User: How can a small helical binder grip a site where greasy side chains lie among charged ones? It has to cover the former without leaving the latter short of water or partners. The target is the nucleoside diphosphate kinase regulator from Marinoscillum, possibly just one domain.

Target: MNRRLITIIDYERLLALKELALLTTETSENVRKLYTELMHAHMLKPGYISENAITMNSRILLRELHTGRQIDLTITYPRDSNAMERRVSVFSEIGTALLGKLVGDRVSWKIKDREAHFEILEVLYQPEAVGHFNL

Starting binder: SIFEILLEAGMDLIDIHFFLQAVKQRYHAEGPSSEEELYALLKEILKSFEEDESDDEIDEVVEELLSSQGEELLSFLKSSQ

Expert: Its strands offer nonpolar Ile71, Val88 and Phe118 alongside charged Glu64 and Arg69, while a loop presents Ala83 and Met84. All structures and outcomes here are a model's predictions, plausible but untested by experiment. Each trial makes replacements in the parent, the best binder so far.

User: The first trial changes aspartate 12 to glutamate, phenylalanine 18 to tryptophan and serine 80 to lysine. Asp12 pairs with target Arg69, Phe18 rests on target Ala83, Arg86 and Val88, and Ser80 grazes target Glu26. What happens?

Expert: Predicted binding is much weaker, and the binder has no reliable placement. Tryptophan may overfill the space around Phe18, though the other replacements could also contribute.

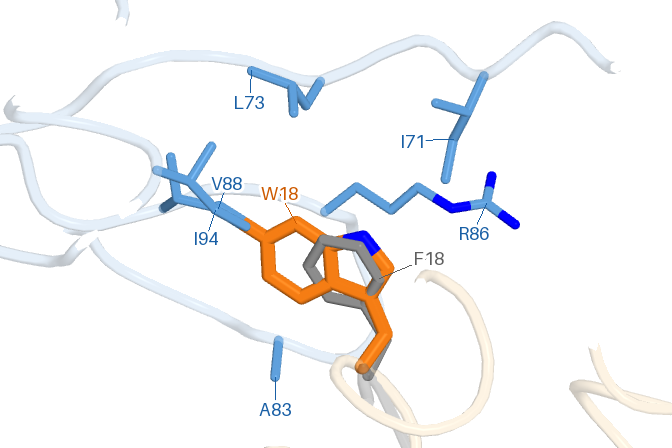
Phenylalanine 18 to tryptophan near Ala83, Arg86 and Val88, with the old side chain gray, the new orange and target residues blue. Only one of the repeated predictions is pictured each time, with dashes for its possible hydrogen bonds; the discussion ignores those that don't recur across predictions.

User: What about isoleucine 14 to methionine, phenylalanine 49 to histidine and serine 79 to arginine? Ile14 lies against target Glu64, Arg69, Ile71 and Phe118, Phe49 meets target Met84, and Ser79 has no regular partner.

Expert: The modelled interface deteriorates sharply, leaving the docking uncertain. Flexible methionine and polar histidine may each fit a greasy surface less well.

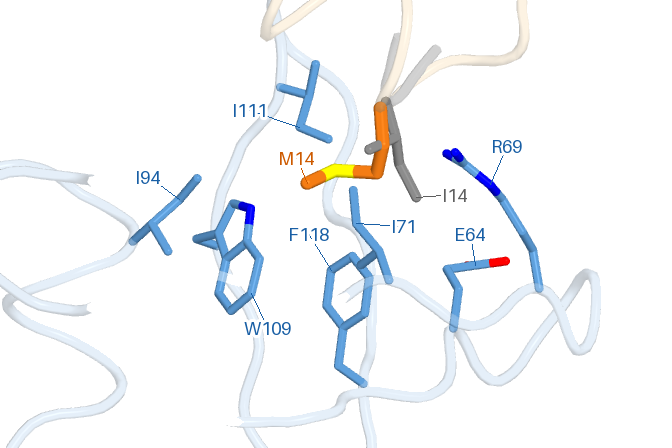
Isoleucine 14 to methionine near target Ile71 and Phe118.

User: And serine 1 to glycine, leucine 13 to methionine and isoleucine 14 to valine? Ser1 brushes target Lys112, and Leu13 leans on target Arg114.

Expert: This is computed to be unfavorable. Gly1 makes no lasting contact, and Met13 lies on target Ile111. Val14 keeps Ile71 and Phe118 but loses Glu64 and Arg69, so its shorter reach may matter.

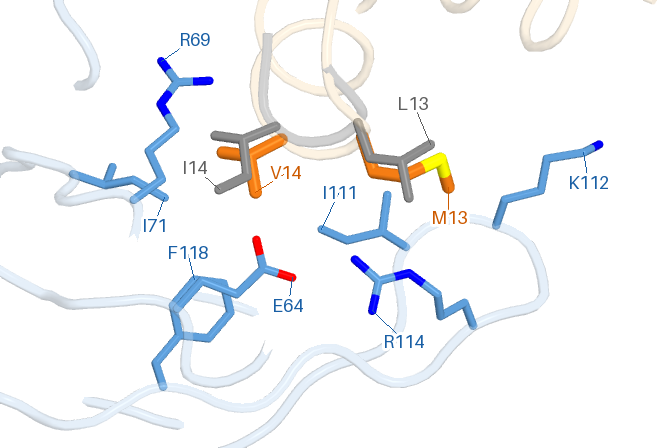
Isoleucine 14 to valine and leucine 13 to methionine near target Ile71, Ile111 and Phe118.

User: How do phenylalanine 18 to methionine and isoleucine 45 to valine fare? Ile45, on the third helix, touches target Met84.

Expert: They are expected to reduce affinity greatly, and no trustworthy complex emerges. Both stay nonpolar, which suggests that shape matters too, perhaps that of the flat Phe18 ring.

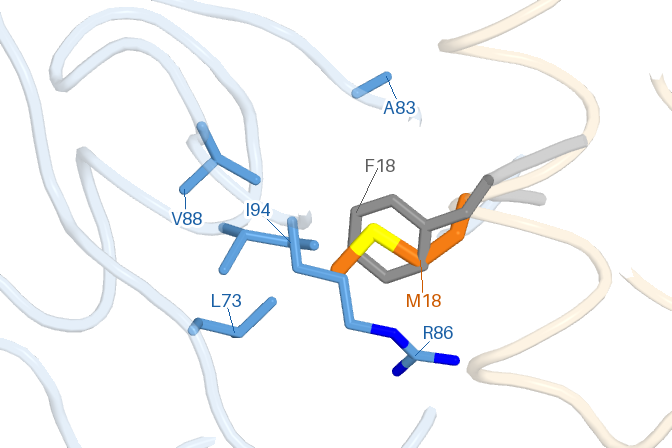
Phenylalanine 18 to methionine near target Ala83, Arg86 and Val88.

User: Take leucine 13 to lysine, isoleucine 45 to threonine and serine 48 to histidine. Leu13 contacts target Arg114, Ile45 contacts Met84, and Ser48 only skims Met84.

Expert: Predicted binding is much stronger, and this becomes the parent. Lys13 forms a salt bridge with target Glu64 and lies along Ile111. His48 presses on target Met84 and hydrogen-bonds to its backbone. Thr45 hardly reaches Met84, and binder Ile14 loses Glu64. The new polar pairings plausibly outweigh those losses, though no single replacement can be credited.

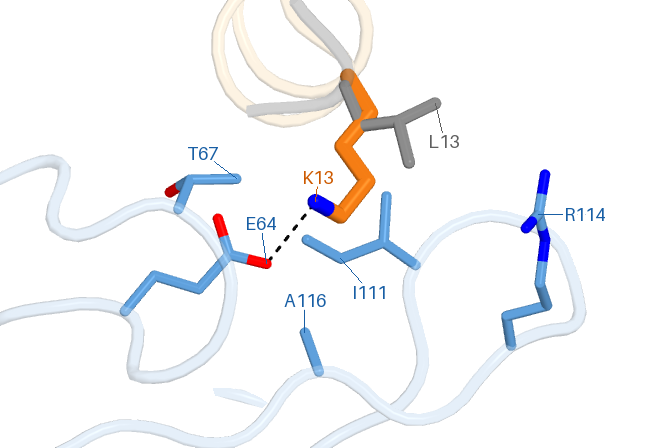
Leucine 13 to lysine near target Glu64, Ile111 and Arg114.

User: Next come phenylalanine 3 to valine and phenylalanine 49 to methionine. These rings rest on target Lys112 and Met84, respectively.

Expert: The pair is computed to be strongly unfavorable. Val3 scarcely reaches Lys112 and Met49 has no stable contact, although binder Ile14 regains Glu64. The broad rings probably cover these long target side chains better.

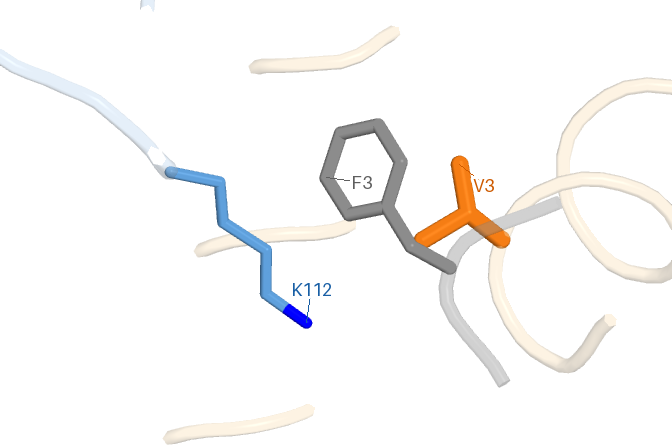
Phenylalanine 3 to valine near target Lys112.

User: What of alanine 22 to leucine, lysine 24 to tyrosine and glutamine 25 to tyrosine? Ala22 sits against target Ala83 and Met84, and Lys24 grazes Glu26. Gln25 touches target Asn82 and hydrogen-bonds to the Ala83 backbone.

Expert: The modelled interface deteriorates severely, with no dependable binding arrangement. Added bulk may crowd this target loop.

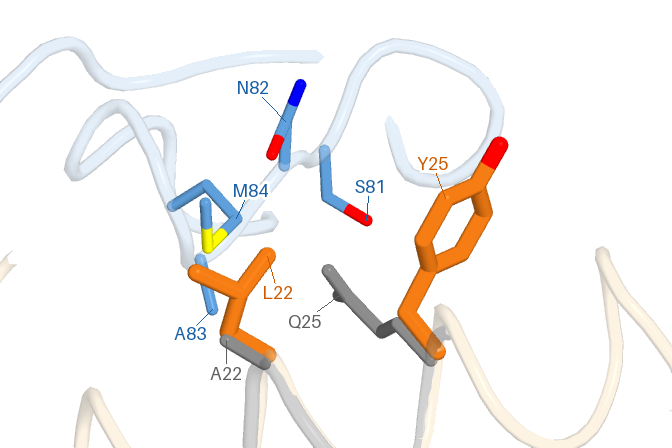
Glutamine 25 to tyrosine and alanine 22 to leucine, laid onto the parent's pose near target Asn82, Ala83 and Met84.

User: Suppose we change phenylalanine 3 to glutamate, histidine 17 to leucine and glutamine 25 to glutamate. Phe3 covers target Lys112, Gln25 holds the loop, and His17 lightly touches target Ile94 and Ile111.

Expert: That is expected to reduce affinity. Glu3 only brushes Lys112, and Leu17 only Ile94. Glu25 keeps the backbone bond, and both it and binder Gln21 now lie against Ala83. Binder Lys13, however, leaves Glu64 and Ile111 and approaches positively charged target Arg114, a possible source of the penalty.

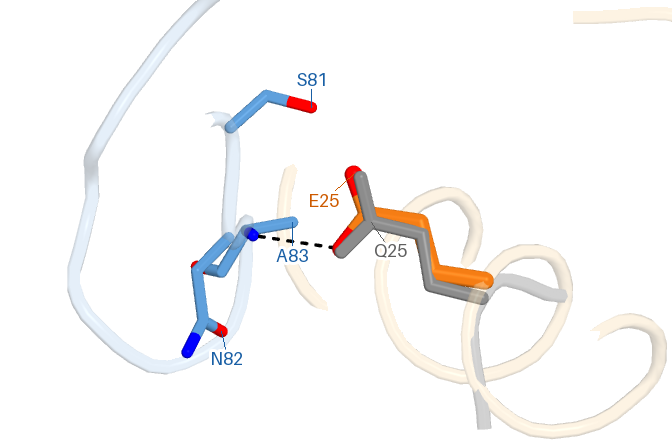
Glutamine 25 to glutamate near target Asn82 and Ala83.

User: How about lysine 13 to phenylalanine, aspartate 15 to glutamine and phenylalanine 18 to tyrosine? Lys13 and Asp15 pair with target Glu64 and Arg69, and Phe18 occupies the patch by Val88.

Expert: Predicted binding is far weaker, and the binder's position is unresolved. Removing the charges behind both salt bridges may hurt, as may the added hydroxyl.

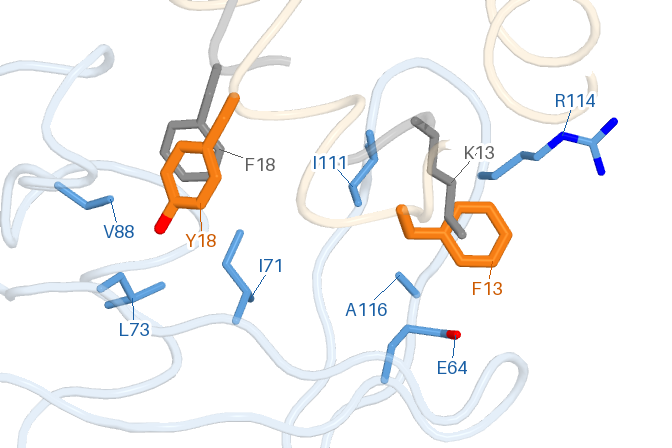
Phenylalanine 18 to tyrosine and lysine 13 to phenylalanine near target Glu64, Val88 and Ile111.

User: And phenylalanine 18 to tyrosine with phenylalanine 3 to leucine, the latter at target Lys112?

Expert: This is computed to be highly unfavorable, without a credible docked structure. Even with those charges kept, a hydroxyl may be unwelcome near target Val88, but losing the Phe3 ring could also be responsible.

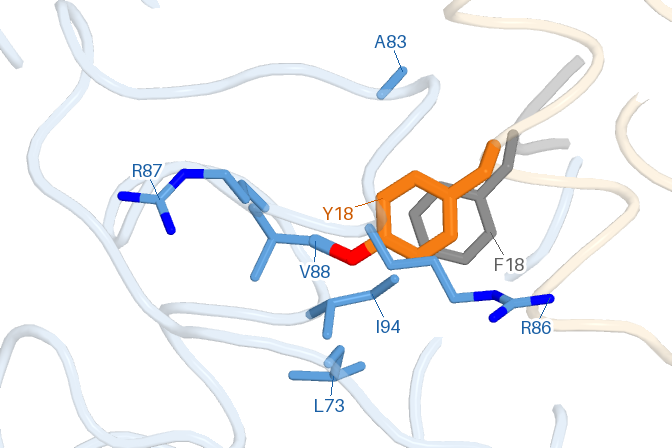
Phenylalanine 18 to tyrosine near target Leu73, Val88 and Ile94.

User: What follows from isoleucine 14 to serine and serine 80 to asparagine? In this parent, Ile14 contacts target Ile71 and Phe118, while Ser80 skims Glu26.

Expert: The modelled interface deteriorates greatly. Ser14 retains only Ile71, and Asn80 has no consistent partner. Small, polar serine probably leaves the greasy strand surface poorly covered.

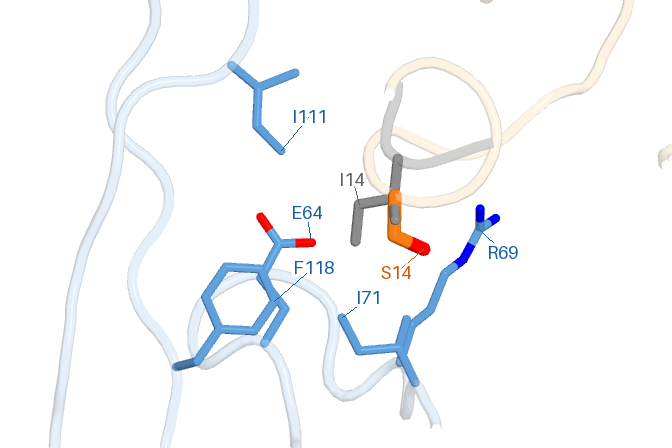
Isoleucine 14 to serine near target Ile71 and Phe118.

User: Consider lysine 13 to glutamate with glutamine 25 to glutamate. Lys13 engages target Glu64 and Ile111, and Gln25 engages Asn82 and Ala83.

Expert: Predicted binding is weaker. Glu13 pairs with target Arg114 instead, and Glu25 keeps its backbone bond. Binder Phe18 gains Ile71 and Gln21 gains Ala83. These contacts do not readily explain the decline, though the Arg114 bridge may be worth less than Lys13's interactions.

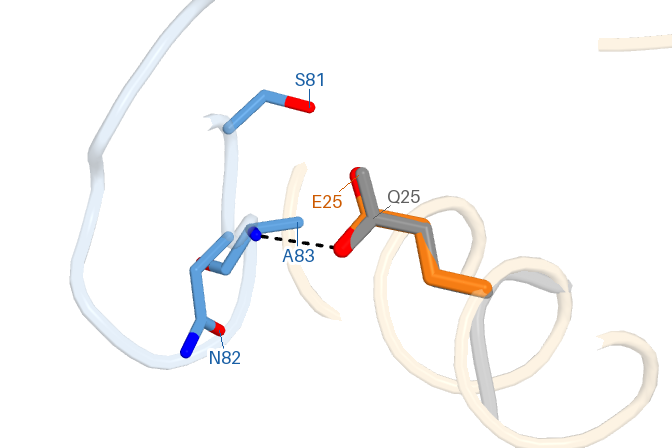
Glutamine 25 to glutamate beside target Ser81, Asn82 and Ala83.

User: What if lysine 13 to glutamate accompanies phenylalanine 3 to glutamate, replacing the ring on target Lys112?

Expert: The combination is expected to reduce affinity. Glu3 bridges to target Lys112 and Glu13 to Arg114. Such pairs may be too exposed to water to repay the lost ring and lysine contacts.

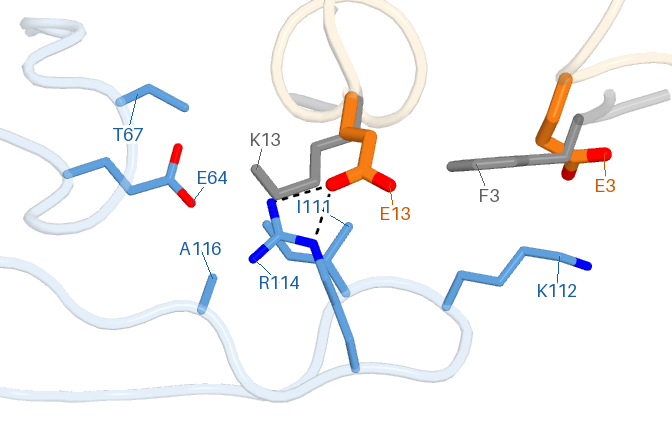
Lysine 13 to glutamate and phenylalanine 3 to glutamate near target Glu64, Lys112 and Arg114.

User: What about threonine 45 to isoleucine and histidine 48 to lysine? Thr45 grazes target Met84, while His48 touches it and bonds to its backbone.

Expert: The modelled interface deteriorates. Ile45 also just grazes Met84, and Lys48 keeps contact but lacks the hydrogen bond. That bond is therefore a likely contributor, although it is not tested alone.

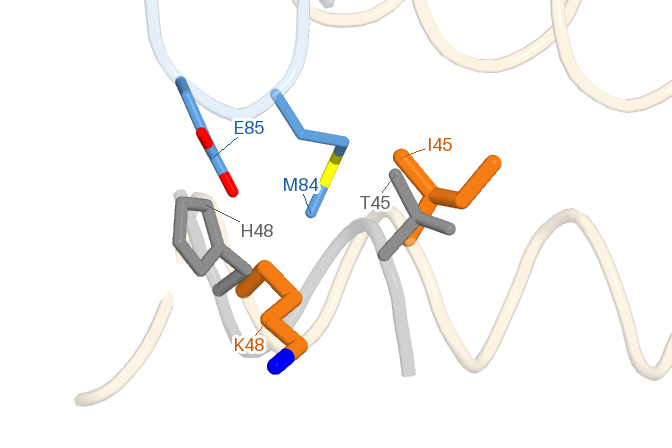
Histidine 48 to lysine and threonine 45 to isoleucine near target Met84 and Glu85.

User: And glutamate 51 to proline with glutamine 81 to leucine? Both are binder loop residues without persistent target contacts.

Expert: These are computed to be favorable, and both carry into the new parent. Neither new residue engages the target, so their contacts offer no explanation. Proline might stiffen its loop, but that is conjecture.

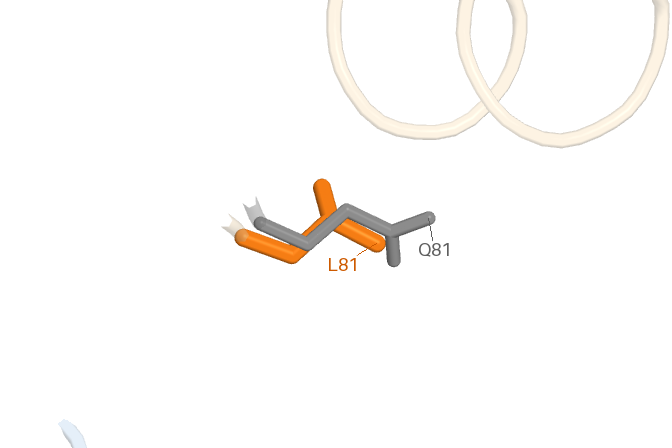
Glutamine 81 to leucine, with no target residue near enough to draw.

User: How do phenylalanine 3 to leucine, aspartate 15 to asparagine and alanine 22 to glutamate compare? Phe3 now touches target Ile111 as well as Lys112, Asp15 pairs with Arg69, and Ala22 abuts Ala83 and Met84.

Expert: Predicted binding is much weaker, with no convincing placement. Losing a ring, neutralizing a salt bridge partner and crowding the loop could each contribute.

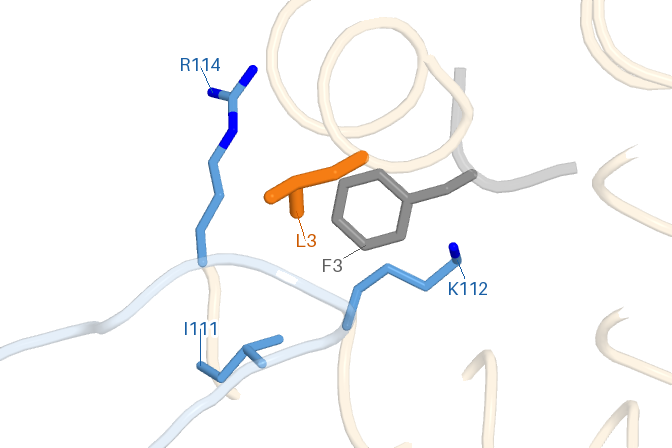
Phenylalanine 3 to leucine near target Ile111, Lys112 and Arg114.

User: Take phenylalanine 3 to asparagine, aspartate 15 to threonine and glutamine 25 to leucine. Phe3 and Asp15 have those same partners, and Gln25 bonds to the target's Ala83 backbone.

Expert: A large reduction in affinity is expected, and the docking is again unclear. Threonine cannot form the salt bridge, nor leucine the side-chain hydrogen bond, so several losses may add up.

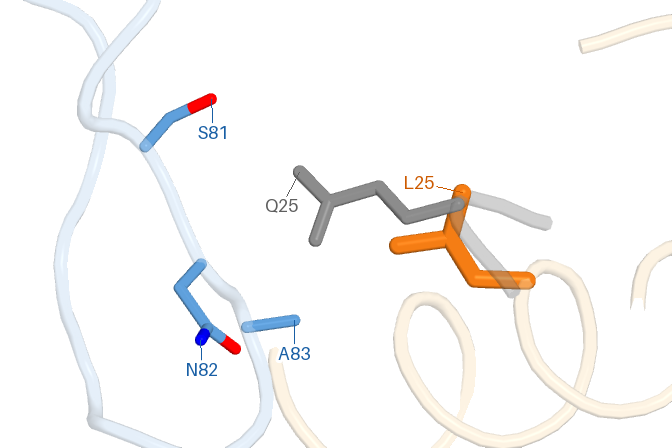
Glutamine 25 to leucine near target Asn82 and Ala83.

User: What about phenylalanine 3 to histidine and alanine 22 to valine, at target Ile111 and Lys112 and at Ala83 and Met84, respectively?

Expert: The modelled interface deteriorates markedly, and no pose can be trusted. Histidine may be too polar here, or branched valine too bulky for its place in the helix.

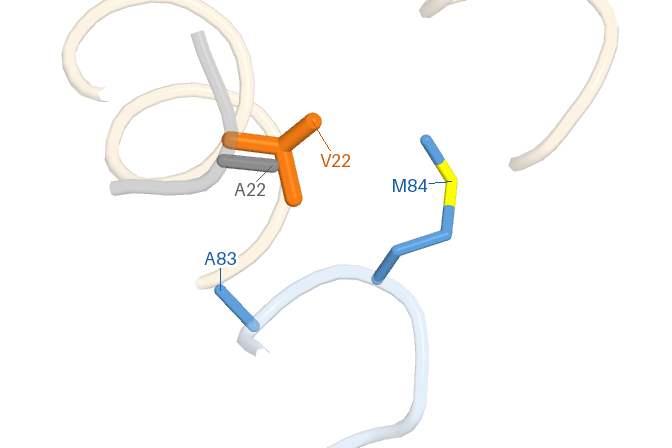
Alanine 22 to valine near target Ala83 and Met84.

User: Which design is best overall?

Expert: The one carrying Lys13, Thr45, His48, Pro51 and Leu81. Its interface is predicted with confidence, and its computed binding is far stronger than the starting binder's.

Final binder: SIFEILLEAGMDKIDIHFFLQAVKQRYHAEGPSSEEELYALLKETLKHFEPDESDDEIDEVVEELLSSQGEELLSFLKSSL

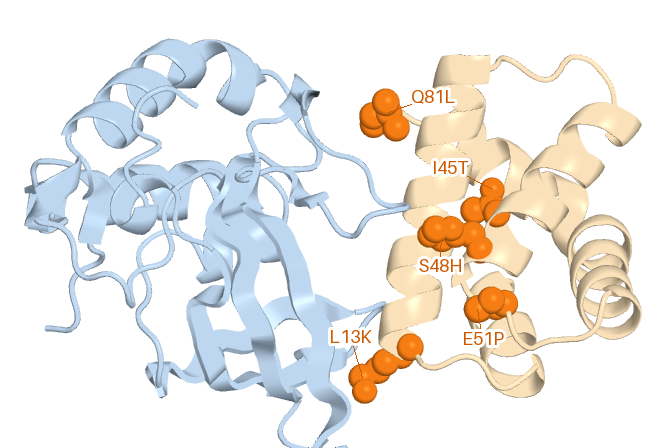
The whole final complex, with the target pale blue, the binder pale orange and side chains that differ from the start as orange spheres.

User: So what does this target want from a binder?

Expert: The predictions favor a closely fitted nonpolar center, with binder Ile14 on target Ile71 and Phe118, and binder Phe18 on Ala83, Arg86 and Val88. Binder Phe3 covers target Ile111 and Lys112, and Phe49 covers Met84.

Around these, they favor acidic binder residues at 12 and 15 for target Arg69, and lysine at 13 for Glu64. The target's loop suits a small alanine at binder position 22, with Gln25 and His48 hydrogen-bonding to the backbone of Ala83 and Met84.

They disfavor replacing those phenylalanines, shrinking Ile14, enlarging Ala22, neutralizing Asp15 or reversing the charge at 13. Since every trial combines replacements, each of these preferences remains an inference.